Designing a minibinder against a DUF892 family protein

The binder covers a patch where the target's first helix lies beside the ends of other helices and the short loops leading out of them. The patch mixes hydrophobic side chains, exposed backbone and a few polar and charged groups. The target is a DUF892 family protein from Pseudomonadota, possibly one domain of it. Every structure and outcome here is a computed prediction, with no laboratory measurement behind it.

Target sequence: MLTLQELFQGTLRDIYYAETTIIKGLTKMTRKAASEQLAAALQARLDISESHVERLEKIFEVIGAPTKSKKCEAIHGIVDESEKIMKKAKDRMVRDAAMLASAQGIAHYEISRYGTLRAWAEQLHLPVAAQLLDEAVHEAKEFDSKLSALALAEINVNAEKSESEDENVDTESRSGSAPRVKKTKPAPNEGLANE

Starting binder: DPFYRFFGRIDTEEQRLAARNLVMQMHNLLVLAKELRASGGRDAKARAQFDEAMAHVREQASKYFGPDTADNIAAYFERLL

The two are predicted to dock like this:
């Protein structure tokens, strides 16, 4: 018999676990990012990861519950799928587009879970917990907004150009390690990523 | 959890569930009381949140455990301010 209070605490444990998985996924993405701006955006998110964990630990304290994690299958699915897609994308610019999309999947996982927890904390009359969760929602939305702006200004534009430039090159396809079709176009228009 | 001492005997399922919710809410109140004390009472947001949360806790405690329980809880948090 699951109560709203138990659902709240269970979901809190899920996202507490998930923050560790997110750190591992974003760390790998940051190391593989070809775009300096994408790497910087991912690193900025990693730089606040400790504060995300500390906030969750404070929420457990604020509700008088033990700090516990619970394996979250959803975040593993997102991160695992991201790794598979990045392995398939041999072109650096296409891989950055896939990486950015995966990072947005992580951001929306956070928006969904923290937003739901915020609404439940409000319903349960836990204003300190609700305020902390609201901060987490806003941070996740800011990350998503930065990624969307970067996608439009640079990452997706470069991924399309890379494909188009090498479209007429027929590759030696039977070897299983087809020659890399490489684009060399410069960065797209500057100044378009501002919010 | 030490806040359970306020409820005395818990006889019904309704009271058990109410006590669990109240304990979580009292932990929130404890944090708000600390914030109010740290600001010397000048944090208007924390004051409003504390007053609203305290009113809710009093209402629920009185409903499920009687007015004496509600008064004892309120006195505890007032001494923290």
């Amino acid at each position: 018999m699951l109560t709203l209070q138990e659902l709240f605490q269970g979901t809190l444990r899920d996202i507490y676990y998930a923050e560790t998985t997110i750190i591992k996924g974003l760390t790998k993405m940051t190391r593989k990012a070809a775009s300096e701006q994408l790497a910087a955006a991912l690193q900025a998110r990693l730089d606040i990861s400790e504060s995300h964990v500390e906030r969750l630990e404070k929420i457990f304290e604020v509700i008088g519950a033990p700090t516990k994690s619970k394996k979250c299958e959803a975040i593993h699915g997102i991160v695992d799928e991201s790794e598979k897609i990045m392995k398939k994308a041999k072109d650096r610019m296409v891989r950055d587009a896939a990486m950015l999309a995966s990072a947005q999947g992580i951001a929306h996982y956070e928006i969904s879970r923290y937003g739901t927890l915020r609404a439940w904390a409000e319903q349960l009359h836990l204003p300190v917990a609700a305020q902390l969760l609201d901060e987490a929602v806003h941070e996740a939305k800011e990350f998503d907004s930065k990624l969307s702006a970067l996608a439009l200004a640079e990452i997706n534009v470069n991924a399309e150009k890379s494909e188009s430039e090498d479209e007429n090159v027929d590759t030696e396809s039977r070897s299983g390690s087809a020659p890399r079709v490489k684009k060399t176009k410069p960065a797209p228009n500057e100044g378009l990523a501002n919010e | 959890d030490p806040f359970y001492r306020f409820f005395g005997r818990i006889d019904t399922e309704e009271q058990r569930l109410a006590a669990r919710n109240l304990v979580m809410q009292m932990h929130n109140l404890l944090v708000l009381a600390k914030e109010l004390r740290a600001s010397g009472g000048r944090d208007a947001k924390a004051r409003a949140q504390f007053d609203e949360a305290m009113a809710h806790v009093r209402e629920q405690a009185s409903k499920y455990f009687g007015p004496d329980t509600a008064d004892n809880i309120a006195a505890y948090f007032e001494r923290l301010l």

The 81-residue binder meets the target mainly through its second helix, with help from its third. Each variant carries substitutions in the binder and is compared with the parent, the best design up to that point.

Variant 1 changes histidine 27 to glutamine and leucine 32 to lysine. In the parent, His27 rests on target Ile63 and Gly64, and Leu32 on target Val128. Computed against the parent, the pair is strongly negative for binding. No reliable pose emerges, so there are no new contacts to inspect. Trading a ring and a hydrophobic side chain for flexible polar ones probably weakens the packing, though the two effects cannot be separated.

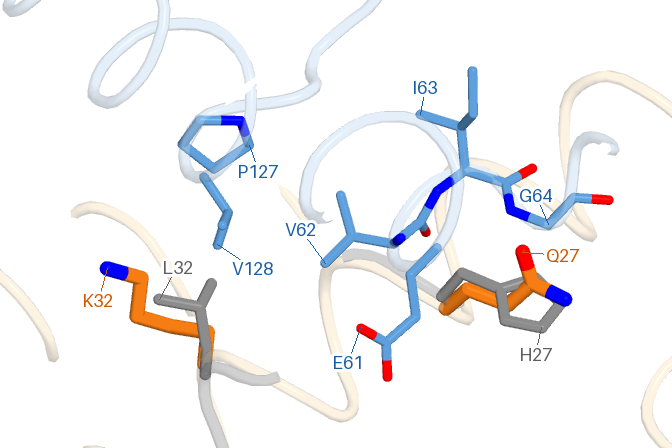
Histidine 27 to glutamine and leucine 32 to lysine near target Ile63, Gly64 and Val128, with old side chains gray, new ones orange and target residues blue. Throughout, dashed lines are the polar contacts of just the one model drawn; some don't hold up in repeat predictions, and the text doesn't count them.

Variant 2 changes glutamate 13 to leucine and lysine 45 to asparagine. Glu13 has no lasting contact with the target, and Lys45 only grazes target Gln131. With these in place, the binder is expected to bind less well. Neither new residue holds a contact, and so small a change at the interface does not explain the result.

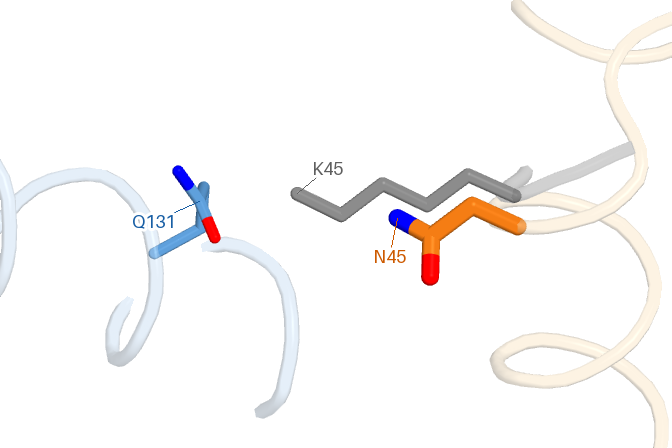
Lysine 45 to asparagine, with target Gln131.

Variant 3 changes methionine 24 to tyrosine and asparagine 28 to tryptophan. Met24 lies against target Gln5, Phe8, Ile63 and Leu126. Asn28 hydrogen-bonds to the backbone of target Val62, Val128 and Ala129 and packs against target Leu126, Pro127 and Val128. The modelled interaction loses a great deal of strength against the parent. The binder cannot be placed with confidence. A likely cause is that tryptophan is too bulky for position 28 and cannot reproduce the amide's hydrogen bonds, although the tyrosine may contribute.

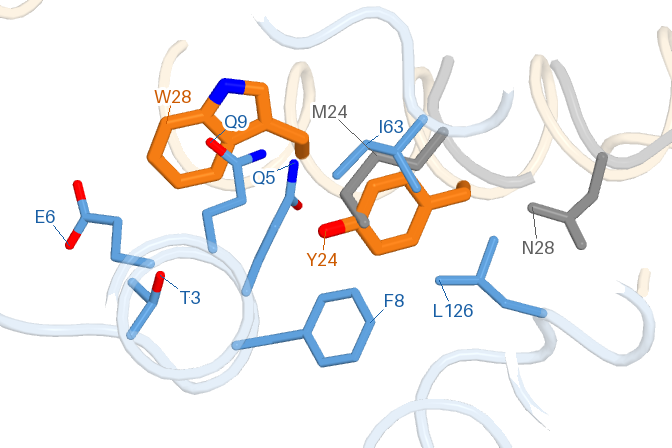
Methionine 24 to tyrosine and asparagine 28 to tryptophan, with target Gln5, Phe8, Ile63 and Leu126.

Variant 4 changes asparagine 28 to phenylalanine and leucine 32 to glutamine. Asn28 bridges the target backbone at Val62, Val128 and Ala129, while Leu32 covers target Val128. The computed effect on binding is strongly negative, and again the pose is uncertain. Phenylalanine's side chain cannot hydrogen-bond to that backbone, and glutamine is a poorer partner for valine. Either could be responsible.

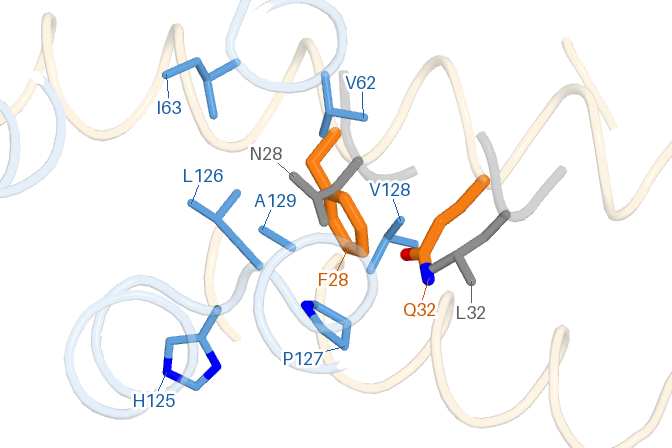
Asparagine 28 to phenylalanine and leucine 32 to glutamine, with target Val62 and the stretch from His125 to Ala129.

Variant 5 changes methionine 24 to glutamine and glutamine 49 to arginine. Met24 sits among target Gln5, Phe8, Ile63 and Leu126, and Gln49 leans on target Pro127. This binder is predicted to bind worse than the parent. Gln24 hydrogen-bonds to target Gln5 and keeps Ile63, but leaves Phe8 and Leu126. Arg49 gives up target Pro127 for a hydrogen bond to Gln131, and binder Asn28 loses a bond to the backbone of target Val62. The new polar contacts apparently do not repay the lost packing.

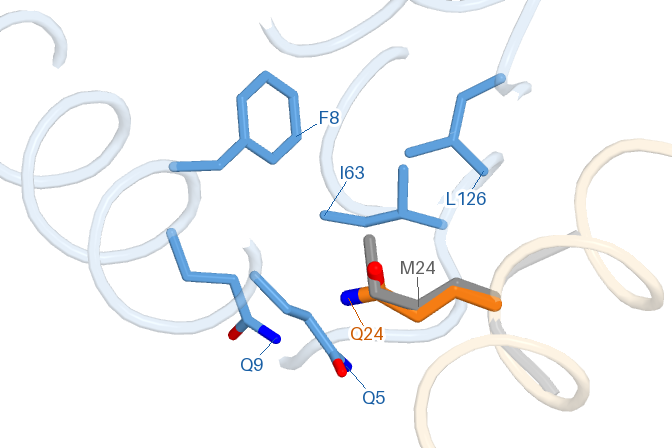
Methionine 24 to glutamine, with target Gln5, Phe8, Ile63 and Leu126.

Variant 6 changes arginine 20 to glutamine and histidine 27 to glutamate. Arg20 forms a salt bridge with target Glu6, and His27 lies over target Ile63 and Gly64. The predicted interaction loses strength against the parent. Gln20 makes a backbone hydrogen bond to target Gln5, with no salt bridge, while Glu27 keeps the histidine's partners. A carboxylate on that nonpolar surface may be costly, and the lost salt bridge could also matter.

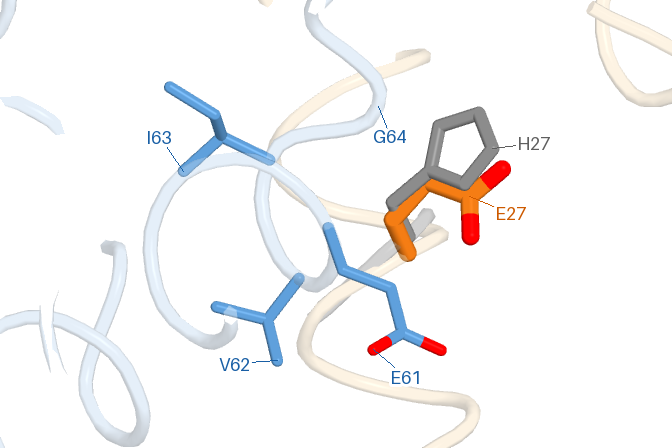
Histidine 27 to glutamate, with target Glu61, Val62, Ile63 and Gly64.

Variant 7 changes glutamate 13 to tyrosine and histidine 27 to glutamine. Glu13 makes no regular target contact, and His27 packs against target Ile63 and Gly64. Relative to the parent, the computed outcome is sharply negative for binding. Tyr13 also stays off the target, and Gln27 only brushes target Val62 and Gly64. Binder Asn28 and Ala53 pick up packing on target Val62 and Pro127 respectively, but Asn28 loses its hydrogen bonds to target Val62 and Ala129. The histidine ring may help seat its neighbor, though an indirect effect of position 13 remains possible.

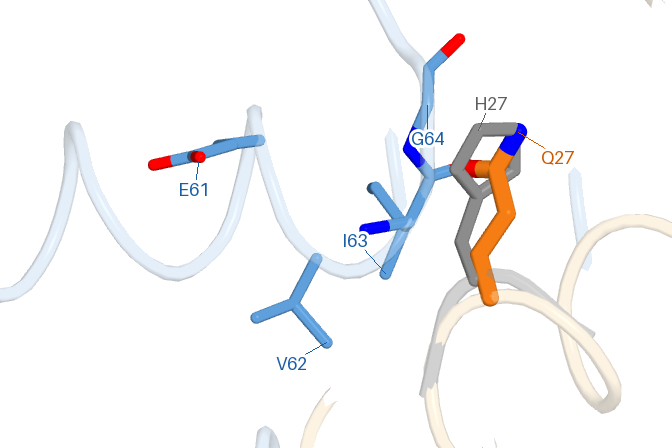
Histidine 27 to glutamine, with target Glu61, Val62, Ile63 and Gly64.

Variant 8 changes leucine 17 to tyrosine and asparagine 28 to glutamine. Leu17 hardly reaches target Thr3, and Asn28 bonds to the backbone of target Val62, Val128 and Ala129. With both in place, the binder is expected to bind better, and it becomes the parent. Tyr17 packs against target Thr3. Gln28 bonds to the backbone of target His125 and Val128, keeps the backbone-to-backbone bond with Val62 and now packs on that residue too. Binder Met24 reaches target Leu124, binder Val31 meets target Glu61, and binder Glu35 pairs with target Lys58, while binder Gln25 stops packing on target His125. A longer amide plausibly preserves hydrogen bonding while adding packing, but the tyrosine may share the credit.

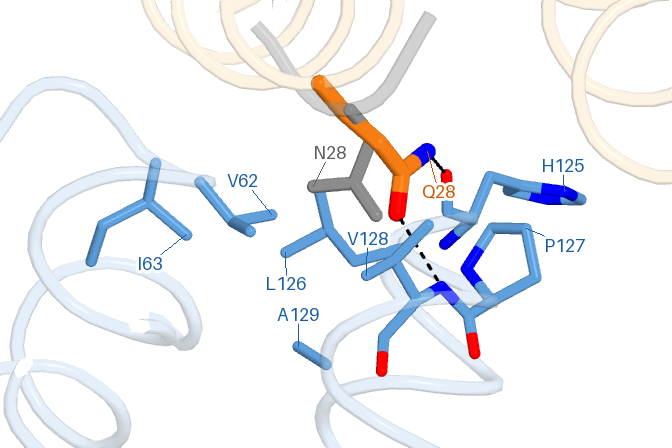
Asparagine 28 to glutamine, with target Val62, Ile63 and the stretch from His125 to Ala129.

Variant 9 changes asparagine 21 to arginine and glutamine 49 to glutamate. Asn21 skims target Gln5 and Leu124, and in this parent Gln49 hydrogen-bonds to target Gln131. The modelled interaction is weaker than the parent's. Arg21 packs on target Gln5 alone, Glu49 has no stable partner, and binder Met24 loses target Leu124. A charge beside that leucine may be unwelcome, and the missing hydrogen bond may add to the cost.

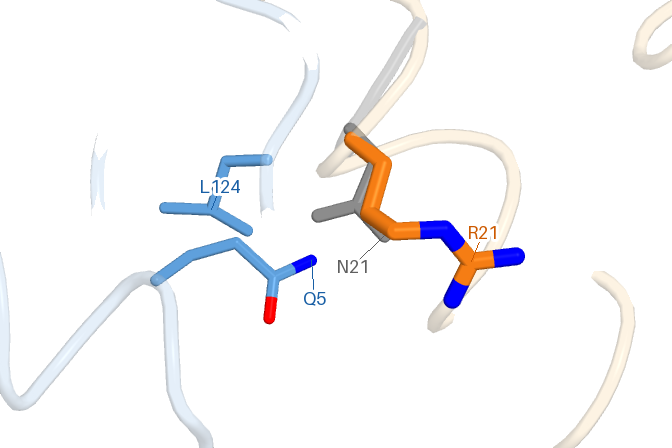
Asparagine 21 to arginine, with target Gln5 and Leu124.

Variant 10 changes arginine 20 to glutamate and alanine 53 to leucine. In this parent Arg20 only grazes target Thr3 and Gln5, and Ala53 has no consistent contact. The computed effect is positive for binding, and both substitutions are carried forward. Glu20 hydrogen-bonds to target Gln5, and Leu53 packs against target His125 and Pro127. Binder Gln25 regains target His125. Binder Gln28 adds bonds to the backbone of target Val62 and Ala129 but gives up its earlier contacts with Val62, and binder Met24 leaves target Leu124. Leucine probably fills space that alanine left empty, while replacing the arginine may cost little because it had no salt bridge in this parent.

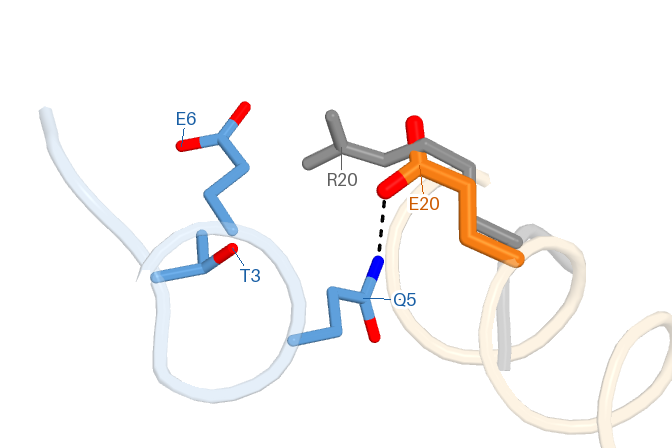
Arginine 20 to glutamate, with target Thr3, Gln5 and Glu6.

Variant 11 changes glutamine 49 to histidine and histidine 56 to asparagine. Gln49 now makes only glancing contact with target Pro127, and His56 rests on target His125. The binder is predicted to bind much less well. Yet His49 packs on target Pro127, and Asn56 still meets target His125. Binder Glu20 loses its hydrogen bond to target Gln5 as binder Tyr17 gains a backbone bond to it. These shifts do not account for so large a drop.

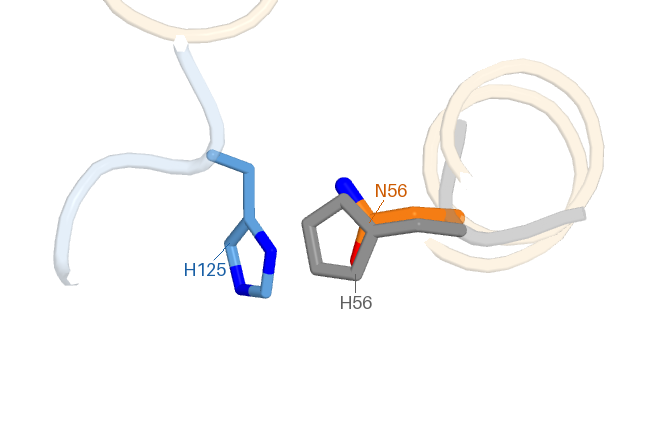
Histidine 56 to asparagine, with target His125.

Variant 12 changes glutamine 28 to phenylalanine and leucine 53 to tryptophan. Gln28 bonds to the backbone of target Val62, Val128 and Ala129, and Leu53 covers target His125 and Pro127. The predicted interaction falls far below the parent's in strength. No dependable pose is found, as with the earlier aromatics at position 28. Loss of the amide is the likeliest cause, and tryptophan may also crowd the target loop.

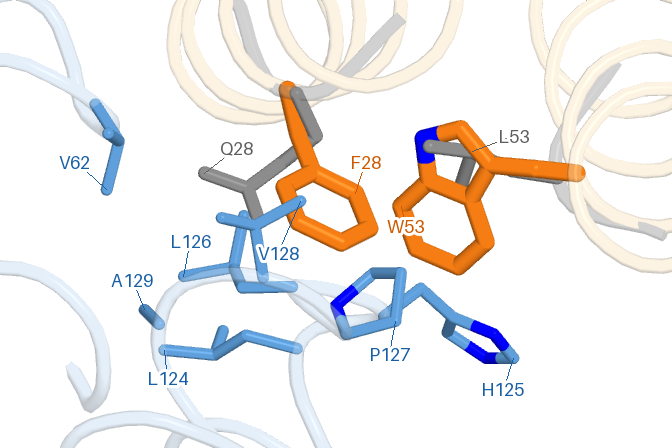
Glutamine 28 to phenylalanine and leucine 53 to tryptophan, laid onto the parent's pose, with target Val62 and Leu124 through Ala129.

Variant 13 changes aspartate 1 to glutamate and leucine 32 to methionine. Asp1 just brushes target Gly64, and Leu32 packs on target Val128. The computed outcome is about flat for binding, so the parent stays. Glu1 remains marginal, Met32 touches target Pro127 as well as Val128, and binder Lys45 loses a hydrogen bond to target Gln131. Both substitutions conserve the original chemistry, which probably explains the tolerance.

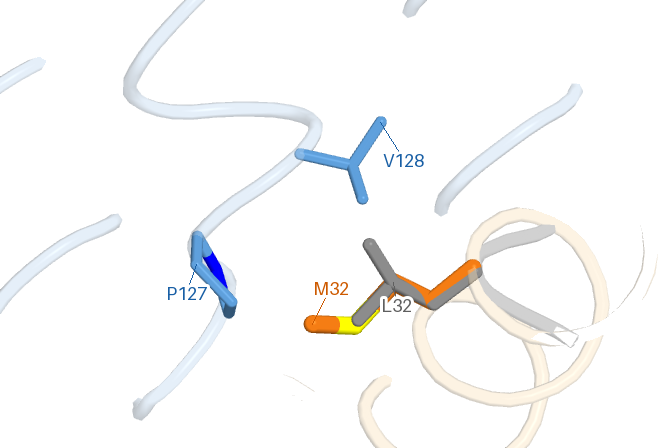
Leucine 32 to methionine, with target Pro127 and Val128.

Variant 14 changes tyrosine 17 to glutamine and asparagine 21 to leucine. Tyr17 lies on target Thr3, and Asn21 scarcely meets target Gln5 and Leu124. With these in place, the binder is expected to bind better, and it becomes the parent. Gln17 keeps target Thr3 and adds a backbone hydrogen bond to Gln5, while Leu21 packs against target Gln5 and Leu124. Binder Arg16 forms a salt bridge with target Glu6 and binder Met24 gains target Phe8, although binder Lys45 loses its bond to target Gln131. Leucine plausibly extends the hydrophobic contact beside Met24, but its share of the gain is not isolated.

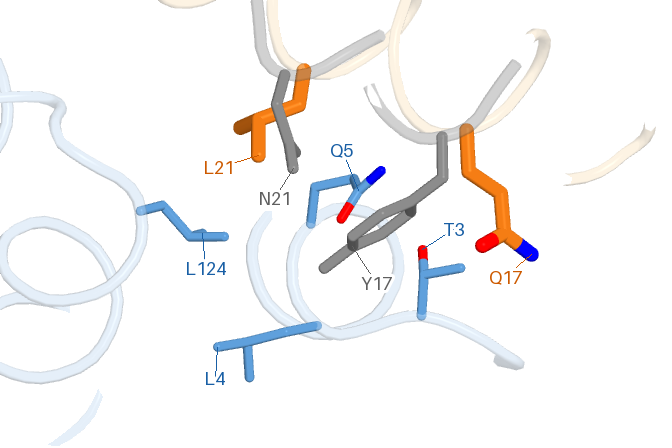
Tyrosine 17 to glutamine and asparagine 21 to leucine, with target Thr3, Leu4, Gln5 and Leu124.

Variant 15 changes arginine 16 to methionine and leucine 21 to aspartate. Arg16 pairs with target Glu6, and Leu21 sits on target Gln5 and Leu124. The modelled interaction loses much of the parent's strength. Met16 finds no lasting partner, and Asp21 hydrogen-bonds to target Gln5 but abandons Leu124. The backbone bond to target Gln5 passes from binder Gln17 to Glu20, which no longer packs there. Losing both a salt bridge and hydrophobic packing, while adding an acid near an acidic target residue, is a likely explanation.

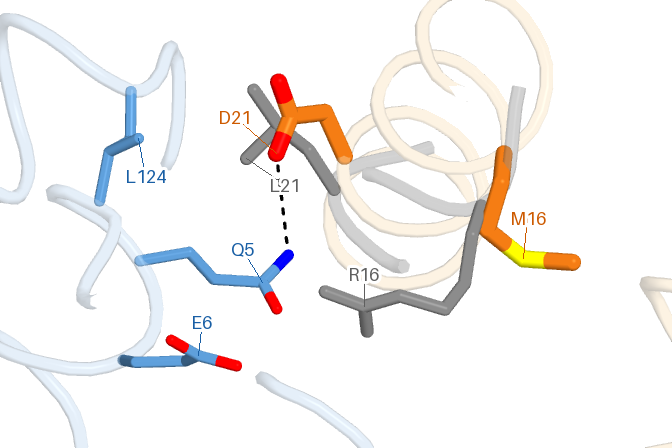
Arginine 16 to methionine and leucine 21 to aspartate, with target Gln5, Glu6 and Leu124.

Variant 16 changes glutamine 17 to threonine and methionine 24 to tryptophan. Gln17 contacts target Thr3 and Gln5, and Met24 packs on target Gln5, Phe8, Ile63 and Leu126. Computed binding is essentially level with the parent, which is kept. Thr17 only skims its partners, while Trp24 retains all of methionine's and adds target Gln9. Binder Glu20 and Leu21 gain backbone bonds to target Gln5, and binder Lys45 bonds to target Gln131, but the Arg16 salt bridge and the Glu20 packing disappear. Gains and losses may cancel. Position 24 can evidently hold a large ring, which points to position 28 as the main problem in variant 3.

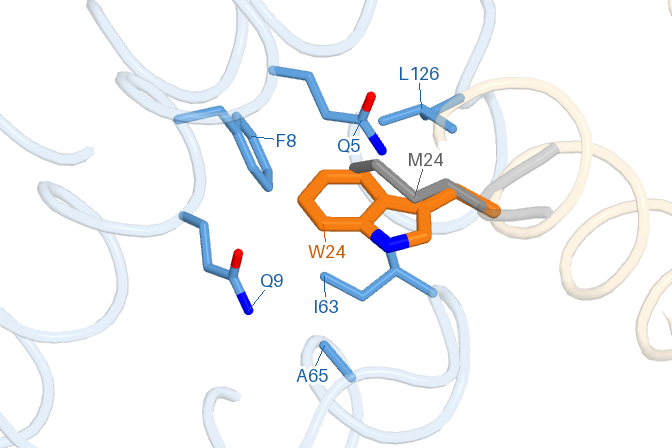
Methionine 24 to tryptophan, with target Gln5, Phe8, Gln9, Ile63 and Leu126.

The best design overall is variant 14, which has a confidently modelled interface and is predicted to bind far better than the starting binder. It differs from the start at Gln17, Glu20, Leu21, Gln28 and Leu53.

Final binder: DPFYRFFGRIDTEEQRQAAELLVMQMHQLLVLAKELRASGGRDAKARAQFDELMAHVREQASKYFGPDTADNIAAYFERLL

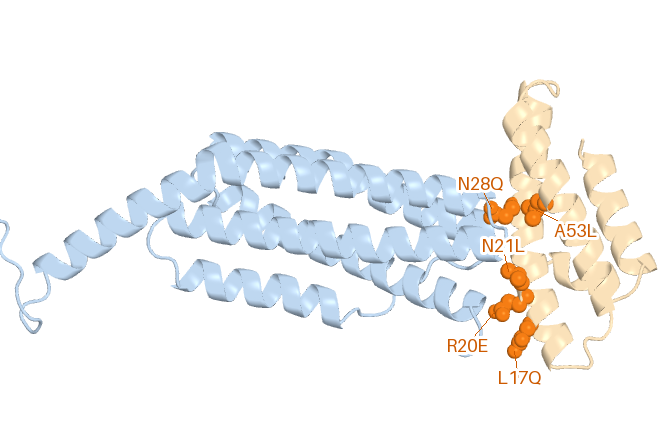
The final complex, with the target pale blue, the binder pale orange and the side chains that differ from the start as orange spheres.

Substitutions always came in pairs, so the preferences at single positions are inferences. Most clearly, the predictions favor an amide at binder position 28, where glutamine bonds to the backbone of target Val62, Val128 and Ala129. Every variant with an aromatic there loses its pose.

Around that amide, the predictions favor packing. Binder position 24 suits methionine, and tolerates tryptophan, against target Phe8, Ile63 and Leu126. Leucine suits binder position 21 beside target Leu124 and position 53 over target His125 and Pro127. Binder position 32 takes leucine or methionine against target Val128, next to binder Val31. Histidine is worth keeping at binder position 27, over target Ile63 and Gly64, and tentatively at 56, which joins binder Gln25 against target His125.

At the target's first helix, the predictions favor a polar edge, with binder Arg16 pairing with target Glu6 and binder Gln17 meeting target Thr3 and Gln5. Binder Glu20 belongs to the best design but sits close to the like charge of target Glu6, so it is a less secure choice. Besides aromatics at 28, the predictions argue against charges at binder position 21, glutamine at 24, glutamine or glutamate at 27, and lysine or glutamine at 32. Every variant that replaces binder Glu13 or Gln49 also fares worse, for reasons the contacts leave unclear.